Client: The target is an HMG box domain-containing protein from Gigasporaceae, possibly a single domain of it: MDMNTKREVDNFVSHLENPVIFPGIFQLDINSYIRPLQHKINIKQTNRKQFTAYDLLKKRVTEEGRIINVTNGYVISQSTNKIWQNMSFDQKNVFVDYAREIRSSIRN

The starting binder is a nanobody, with both chains numbered sequentially as shown: QLQLVESGGGLVQAGGSMRLSCAASGTSLPITMGWHRQAPGKQRELVAKIFLSSPKYDDSVKGRFTISRDNTKNTVYLQMNSLKVEDTAVYYCAAVDYVTVKWAYWGQGTQVTVSS

Predicted starting complex, target first:
């Protein structure tokens, strides 16, 4: 990983962990996830069981990145990994609960 | 900021029913809401919680109590059926803080008294 990419990851993680920004990562509008996922299931592009808590975090990190023009896929993935690793078990379980709720709202 | 106000408590005969309400103001309902109770001389205990629309219950109330949320009224309910004297307690509405994942916001409580 070159120094510019490492710096970009470190800067983005610092942005995400800012006390003004960080609480928003836990706030999901599940309806914005249900309809697209239902469509992909209907056309057999994915199934209900392949949807994970980590995927939800990554989507939130991606959305926050767009706000500040951080769109590099590698930076998004590495930043998501670092945020996930720093979360407590209880914090990770918030995303597990979101995933469970979204899955329960989807028809096979 | 977020404020929680319980209502609906009172005196009820054993075997009876009662519905508690928790009105939230200041913000929309947090994603995780719950009802706790504290009986005389006992520690406060979680009775029911609801994550969005998915409820979970303490074993002592399963099949008798139902938690629900109505986001349009910014209110959480606890329907209590088949009440027992052991259900006598102060009931507290509570919400989980997003980041710490702890019960951080509490109402003042409403007394439920079940007489034999």
């Amino acid at each position: 990983m070159d120094m510019n990419t490492k710096r970009e990851v470190d800067n983005f993680v610092s942005h995400l962990e800012n006390p003004v920004i960080f609480p928003g990562i836990f706030q999901l509008d599940i309806n914005s996830y249900i309809r697209p996922l239902q469509h992909k299931i209907n056309i057999k592009q994915t199934n209900r069981k392949q949807f994970t808590a980590y995927d939800l975090l990554k989507k939130r990190v991606t959305e926050e990145g767009r706000i500040i023009n951080v769109t590099n896929g590698y930076v998004i993935s590495q930043s998501t990994n670092k945020i996930w690793q720093n979360m407590s078990f209880d914090q990770k379980n918030v995303f597990v609960d979101y995933a469970r709720e979204i899955r329960s709202s989807i028809r096979n | 900021q977020l404020q929680l106000v319980e209502s609906g408590g009172g005196l009820v005969q054993a075997g009876g029913s009662m519905r508690l309400s928790c009105a939230a103001s200041g913000t929309s309902l947090p994603i995780t809401m719950g009802w706790h109770r504290q009986a005389p001389g006992k520690q406060r205990e979680l009775v029911a919680k609801i994550f969005l629309s998915s409820p979970k219950y303490d074993d002592s109330v399963k099949g008798r109590f139902t938690i629900s949320r109505d986001n349009t009224k910014n209110t959480v309910y606890l329907q209590m059926n088949s009440l027992k004297v052991e259900d006598t307690a102060v009931y507290y509405c509570a919400a989980v803080d997003y980041v710490t994942v702890k019960w951080a916001y509490w109402g003042q409580g409403t007394q439920v008294t079940v007489s034999s």

Consultant: All structures and changes in binding here are predictions, not measurements.

Client: What does V99W do? The binder's Val99, in CDR3, sits against the target's Phe22, Pro23 and Phe26 and makes a backbone hydrogen bond to Gln91.

Consultant: The variant ranks lower than the starting design, which remains our baseline for comparison. It has no reliable predicted pose, so its contacts are unknown. Tryptophan is much larger than valine and may not fit against those rings while the backbone stays within reach of the target's Gln91.

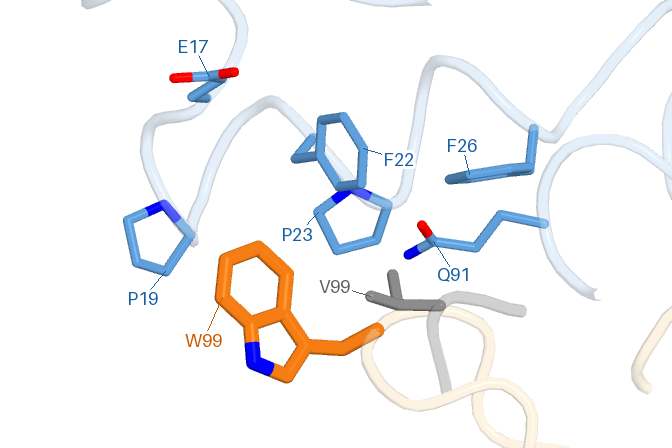
The V99W swap, with the old side chain in gray, the new one in orange and target residues, including Phe22, Pro23, Phe26 and Gln91, in blue. These views use one predicted model apiece and draw its polar contacts as dashes; only those that persist from model to model count as bonds in the text.

Client: How about I31D+F51T? Ile31 in the binder's CDR1 touches the target's Tyr98, and Phe51 in CDR2 lies against the target's Asp97 and Tyr98.

Consultant: The modelled interaction gets weaker, and the binder cannot be placed with confidence. Both swaps put more polar groups where hydrophobic ones met the target's tyrosine, and the aspartate brings negative charge toward an already acidic surface. Either swap could be responsible.

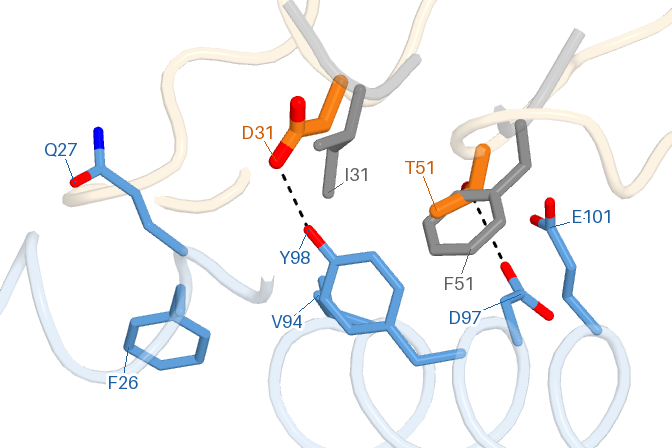
The I31D+F51T swaps, shown with target residues including Val94, Asp97, Tyr98 and Glu101.

Client: And F51S alone, replacing the binder's ring that rests on the target's Asp97 and Tyr98?

Consultant: It underperforms the baseline in silico. No dependable pose emerges, but serine is small and polar, so it probably leaves bare the stretch of target helix that phenylalanine covers.

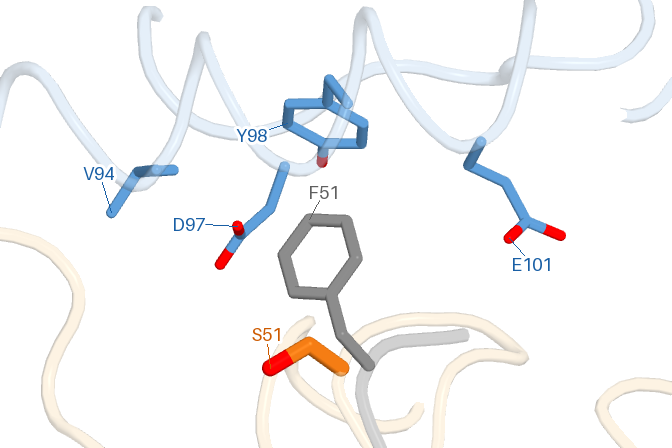
The F51S swap beside the target's Val94, Asp97, Tyr98 and Glu101.

Client: Ser54, also in the binder's CDR2, hydrogen-bonds to the target's Glu101. What happens with S54A?

Consultant: That variant is expected to be a weaker binder. Its placement is uncertain, but the chemical change is simple: alanine is serine without the hydroxyl. The result suggests that the bond from this hydroxyl to the target's carboxylate is worth keeping.

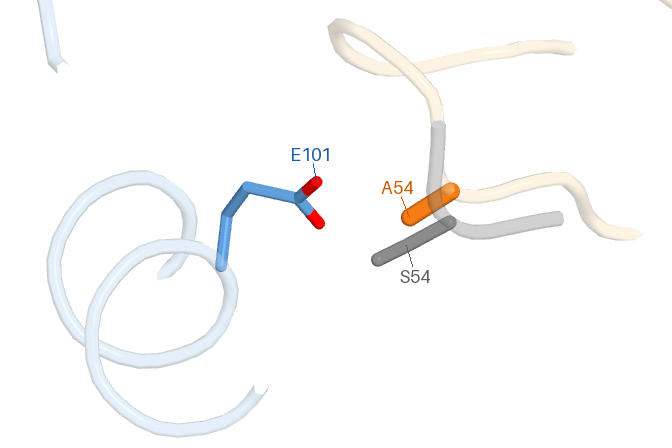
The S54A swap with the target's Glu101.

Client: What about F51N, with an amide replacing the binder's phenyl ring against the target's Asp97 and Tyr98?

Consultant: It ranks worse than the baseline, with no trustworthy geometry to inspect. Asparagine is larger than serine and can form hydrogen bonds, but that apparently does not replace a broad nonpolar face.

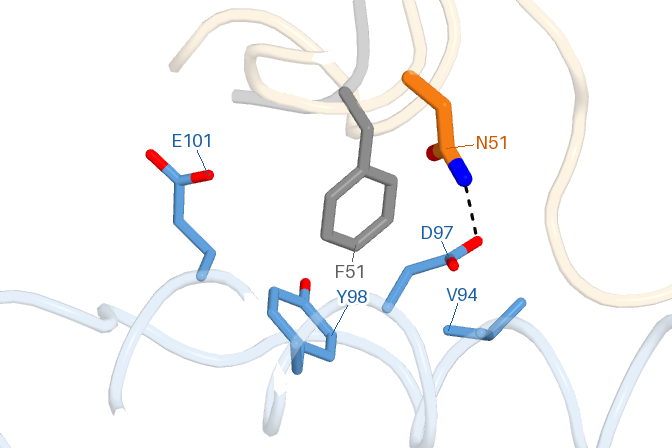
The F51N swap near the target's Val94, Asp97, Tyr98 and Glu101.

Client: F51V puts a hydrophobic side chain at that same contact with the target's Asp97 and Tyr98. How does it compare?

Consultant: Valine also ranks lower than phenylalanine, and the pose is again unresolved. Taken with serine and asparagine, it suggests that hydrophobicity alone is insufficient. Binder position 51 probably needs the reach or flat shape of the ring.

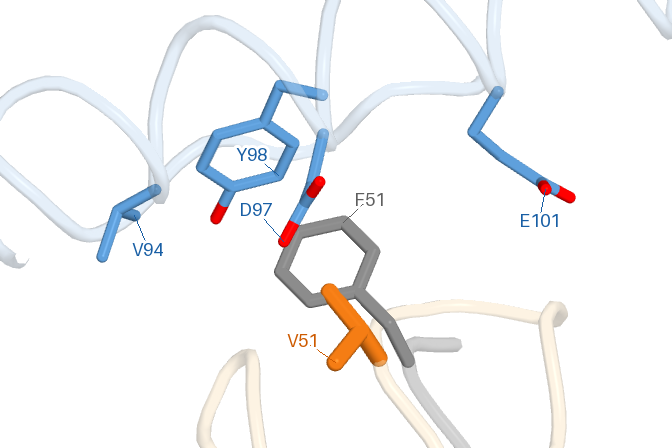
The F51V swap, with Val94, Asp97, Tyr98 and Glu101 of the target.

Client: What does Y98H+V99Q do in CDR3? The binder's own Tyr98 leans on the target's Gln27, while Val99 meets the target's Phe22, Pro23 and Phe26 and has its backbone bond to Gln91.

Consultant: The pair weakens the modelled interaction, so the starting design is still the baseline. The new contacts cannot be read reliably. Glutamine's polar amide may suit the target's nonpolar patch poorly, but its effect cannot be separated from the histidine's.

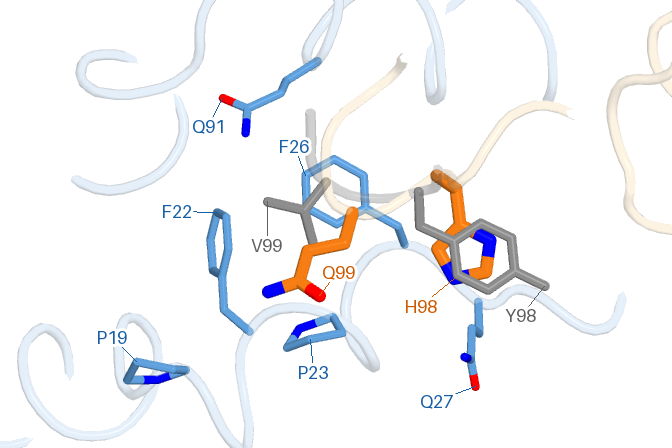
The Y98H+V99Q swaps, with target residues including Phe22, Pro23, Phe26, Gln27 and Gln91.

Client: How does I31P fare? That is the binder's CDR1 isoleucine lying against the target's Tyr98.

Consultant: It ranks far higher, and I31P is carried forward in the new baseline. Pro31 only grazes the target's Tyr98, while the binder's Ser53 gains a backbone hydrogen bond to the target's Glu101. Proline's own contact does not explain so large a gain. Its ring restricts the backbone, so it may hold CDR1 in a shape that lets neighboring CDR2 settle better.

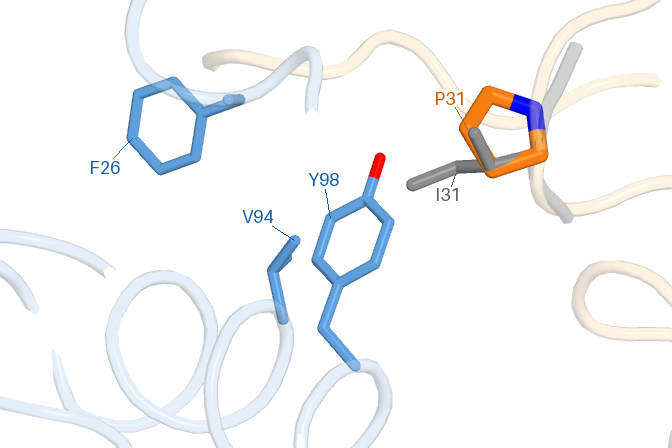
The I31P swap with the target's Phe26, Val94 and Tyr98.

Client: On that baseline, what about Y98S+V99Y? The binder's Tyr98 still contacts the target's Gln27, and Val99 the target's Phe22, Pro23, Phe26 and Gln91.

Consultant: This variant underperforms in silico. Ser98 just brushes the target's Phe26 and Gln27. Tyr99 keeps the target's Phe22 and Pro23 and the backbone bond to Gln91, but loses Phe26. The binder's Ser53 also gives up its backbone bond to the target's Glu101. Shrinking one side chain while enlarging its neighbor may shift the whole binder, though neither swap can be blamed alone.

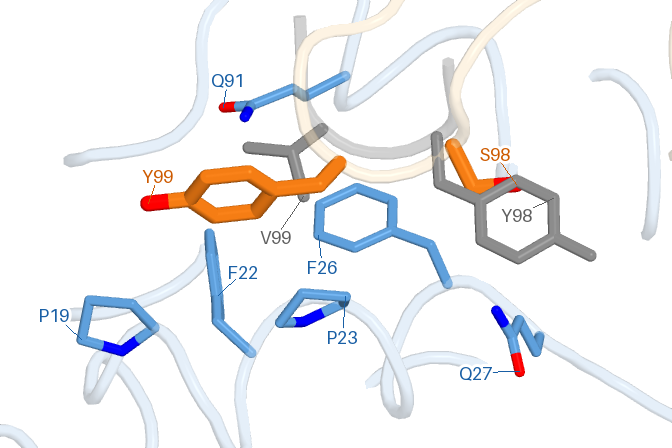
The Y98S+V99Y swaps among target residues including Phe22, Pro23, Phe26, Gln27 and Gln91.

Client: And P31Y, where the binder's proline makes only light contact with the target's Tyr98?

Consultant: It is expected to be a far weaker binder, so Pro31 stays. There is no convincing pose. Tyrosine removes proline's backbone restraint and adds considerable bulk, and either could unsettle the loop.

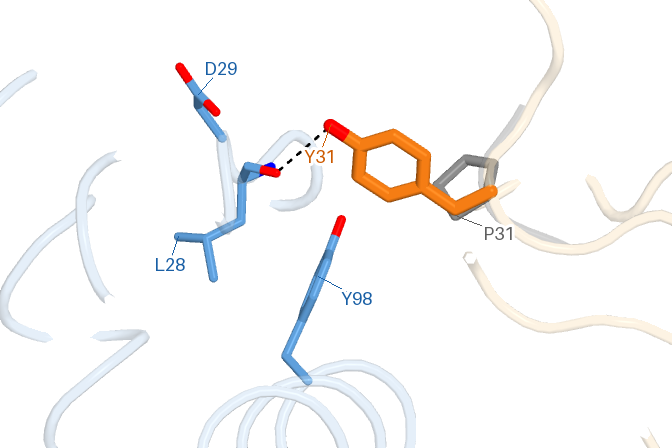
The P31Y swap with the target's Leu28, Asp29 and Tyr98.

Client: The binder's Val101, in CDR3, nestles against the target's Asp90, Gln91 and Val94. What comes of V101H?

Consultant: The modelled interaction gets much weaker, and the prediction settles on no clear arrangement. Valine is compact and nonpolar, which seems to suit a close approach to this helix. A larger, more polar imidazole ring probably does not fit there.

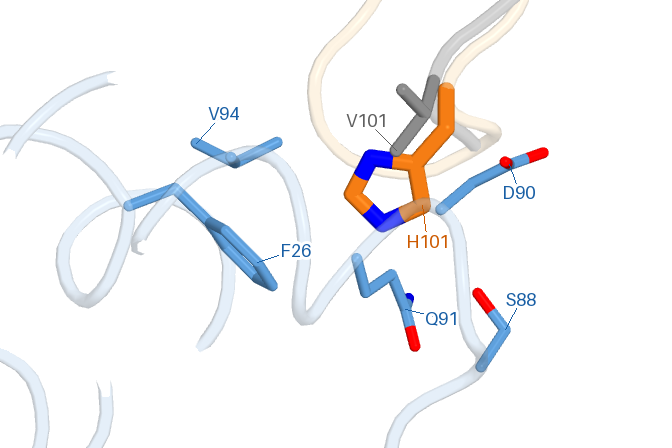
The V101H variant laid onto the baseline's pose, with target residues including Asp90, Gln91 and Val94.

Client: What about Y98L by itself, at the binder's tyrosine that rests on the target's Gln27?

Consultant: It outperforms the baseline in silico and takes its place, so the design now carries I31P+Y98L. Leu98 rests on the same target residue, so the contacts offer no clear explanation. A smaller aliphatic side chain may simply sit more comfortably, and the aromatic ring and hydroxyl appear dispensable.

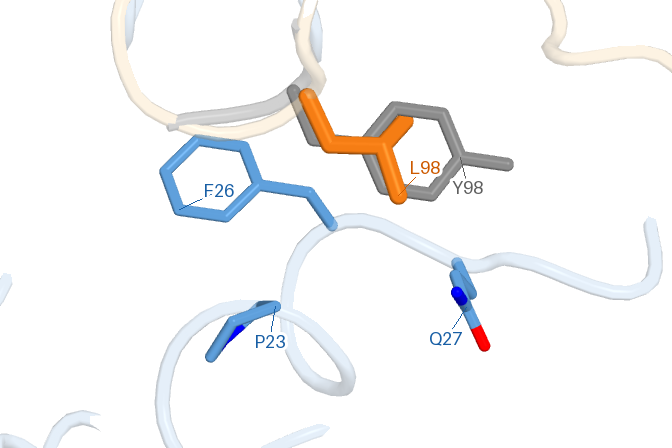
The Y98L swap beside the target's Pro23, Phe26 and Gln27.

Client: How does T32Y+L98I do? The binder's Thr32, in CDR1, has no consistent contact with the target, and Leu98 touches the target's Gln27.

Consultant: The modelled interaction gets stronger, and both swaps join the baseline. Tyr32 reaches the target's Val94 and Asp97 and hydrogen-bonds to that aspartate. Ile98 lies against the target's Phe26 and Val94 instead of Gln27. The tyrosine plausibly extends the interface while the isoleucine finds more hydrophobic partners, but this variant alone cannot divide the credit.

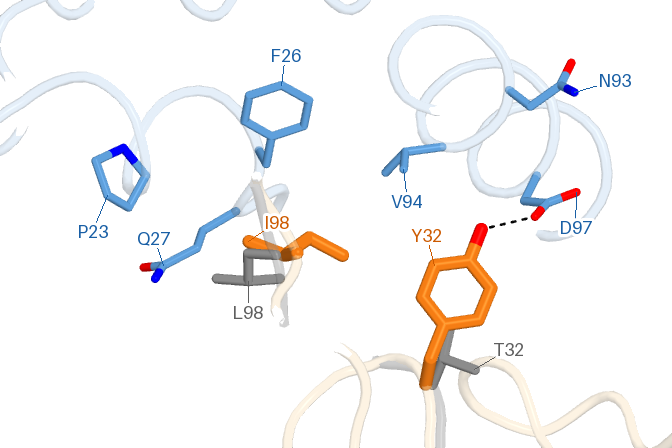
The T32Y+L98I swaps, with target residues including Phe26, Gln27, Val94 and Asp97.

Client: Leu52 in the binder's CDR2 contacts the target's Ile30, Tyr98 and Glu101. What does L52N do?

Consultant: It ranks far worse. Asn52 still touches the target's Ile30 and Glu101 but loses Tyr98. Asparagine is roughly leucine's size and shape, so polarity is the likely problem: an amide gives up favorable contacts with water and gets little back from nonpolar neighbors.

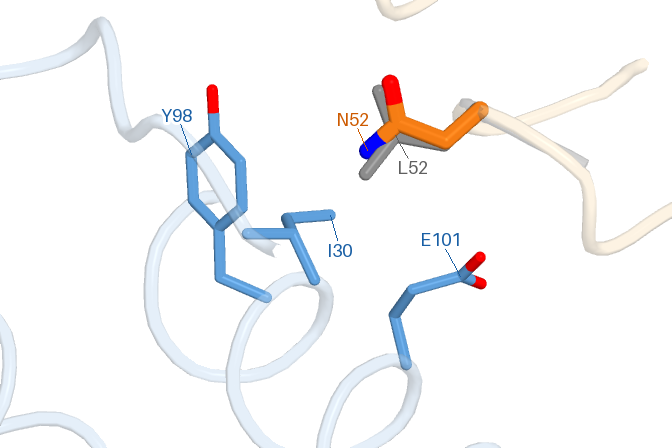
The L52N swap with the target's Ile30, Tyr98 and Glu101.

Client: And Y32V? The binder's Tyr32 lies on the target's Val94 and Asp97, with a hydrogen bond to the latter.

Consultant: The variant ranks lower, so tyrosine is kept. Val32 makes no lasting contact with the target, much like the similarly sized threonine before it. Since the binder's Ile98 is unchanged, this supports a contribution from Tyr32 itself, probably through its reach and its hydroxyl.

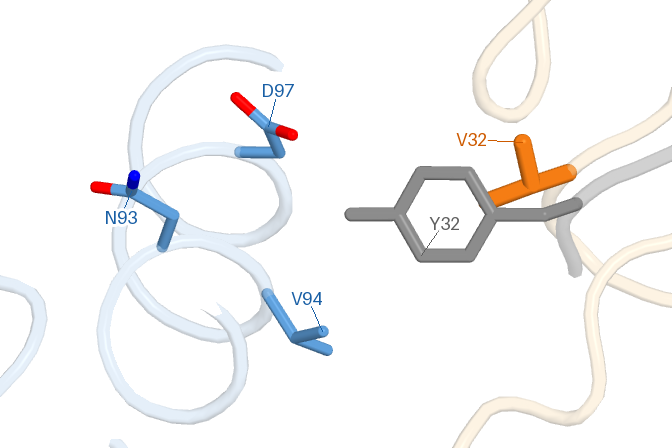
The Y32V swap near the target's Asn93, Val94 and Asp97.

Client: What about K56T? The binder's Lys56, in CDR2, is near the target's similarly charged Arg100 in the starting design, but has no steady partner in the baseline.

Consultant: It ranks about the same, and the baseline keeps Lys56. Thr56 has no steady partner either. Removing a positive charge could ease repulsion, but in this pose there seems to be little to relieve.

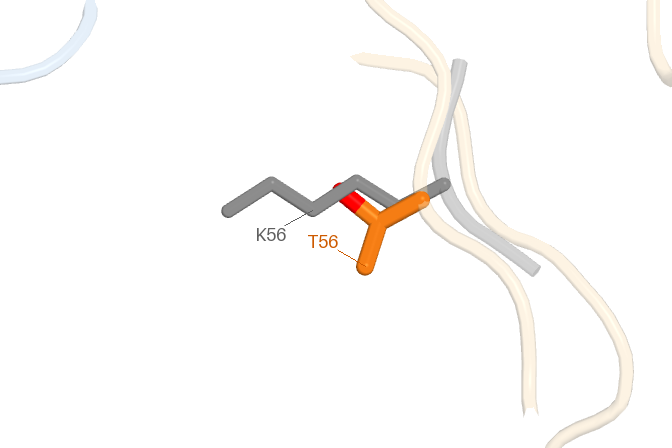
The K56T swap, with no target residue close enough to be drawn.

Client: Which design ranks highest overall?

Consultant: The one carrying I31P+T32Y+Y98I relative to the start. It ranks far higher than the starting design, and its interface is predicted with confidence. Its sequence is: QLQLVESGGGLVQAGGSMRLSCAASGTSLPPYMGWHRQAPGKQRELVAKIFLSSPKYDDSVKGRFTISRDNTKNTVYLQMNSLKVEDTAVYYCAAVDIVTVKWAYWGQGTQVTVSS

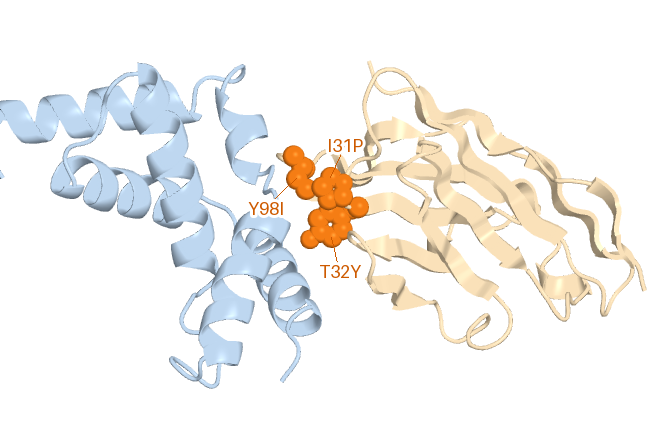
The whole final complex, with the target in pale blue, the binder in pale orange and the side chains that differ from the start as orange spheres.

Client: So what does this target want from a binder?

Consultant: The predictions favor nonpolar cover on its helical surface, with hydrogen bonds to its acidic side chains. In the binder's CDR2, that means an aromatic Phe51 and a hydrophobic Leu52 around the target's Tyr98, plus Ser53 and Ser54 bonding to the target's Glu101. In CDR1, they favor Pro31, probably for loop shape, and Tyr32, which is long enough to reach the target's Val94 and Asp97.

In CDR3, they favor compact aliphatic side chains: Ile98 against the target's Phe26 and Val94, Val99 against the target's Phe22 and Pro23 with a backbone bond to Gln91, and Val101 against the target's Asp90, Gln91 and Val94.

On the binder, the predictions argue against smaller side chains at 32 and 51, a polar amide at 52, loss of the hydroxyl at 54, and bulky aromatic rings at 31, 99 and 101. Position 56 appears indifferent to the choice between lysine and threonine.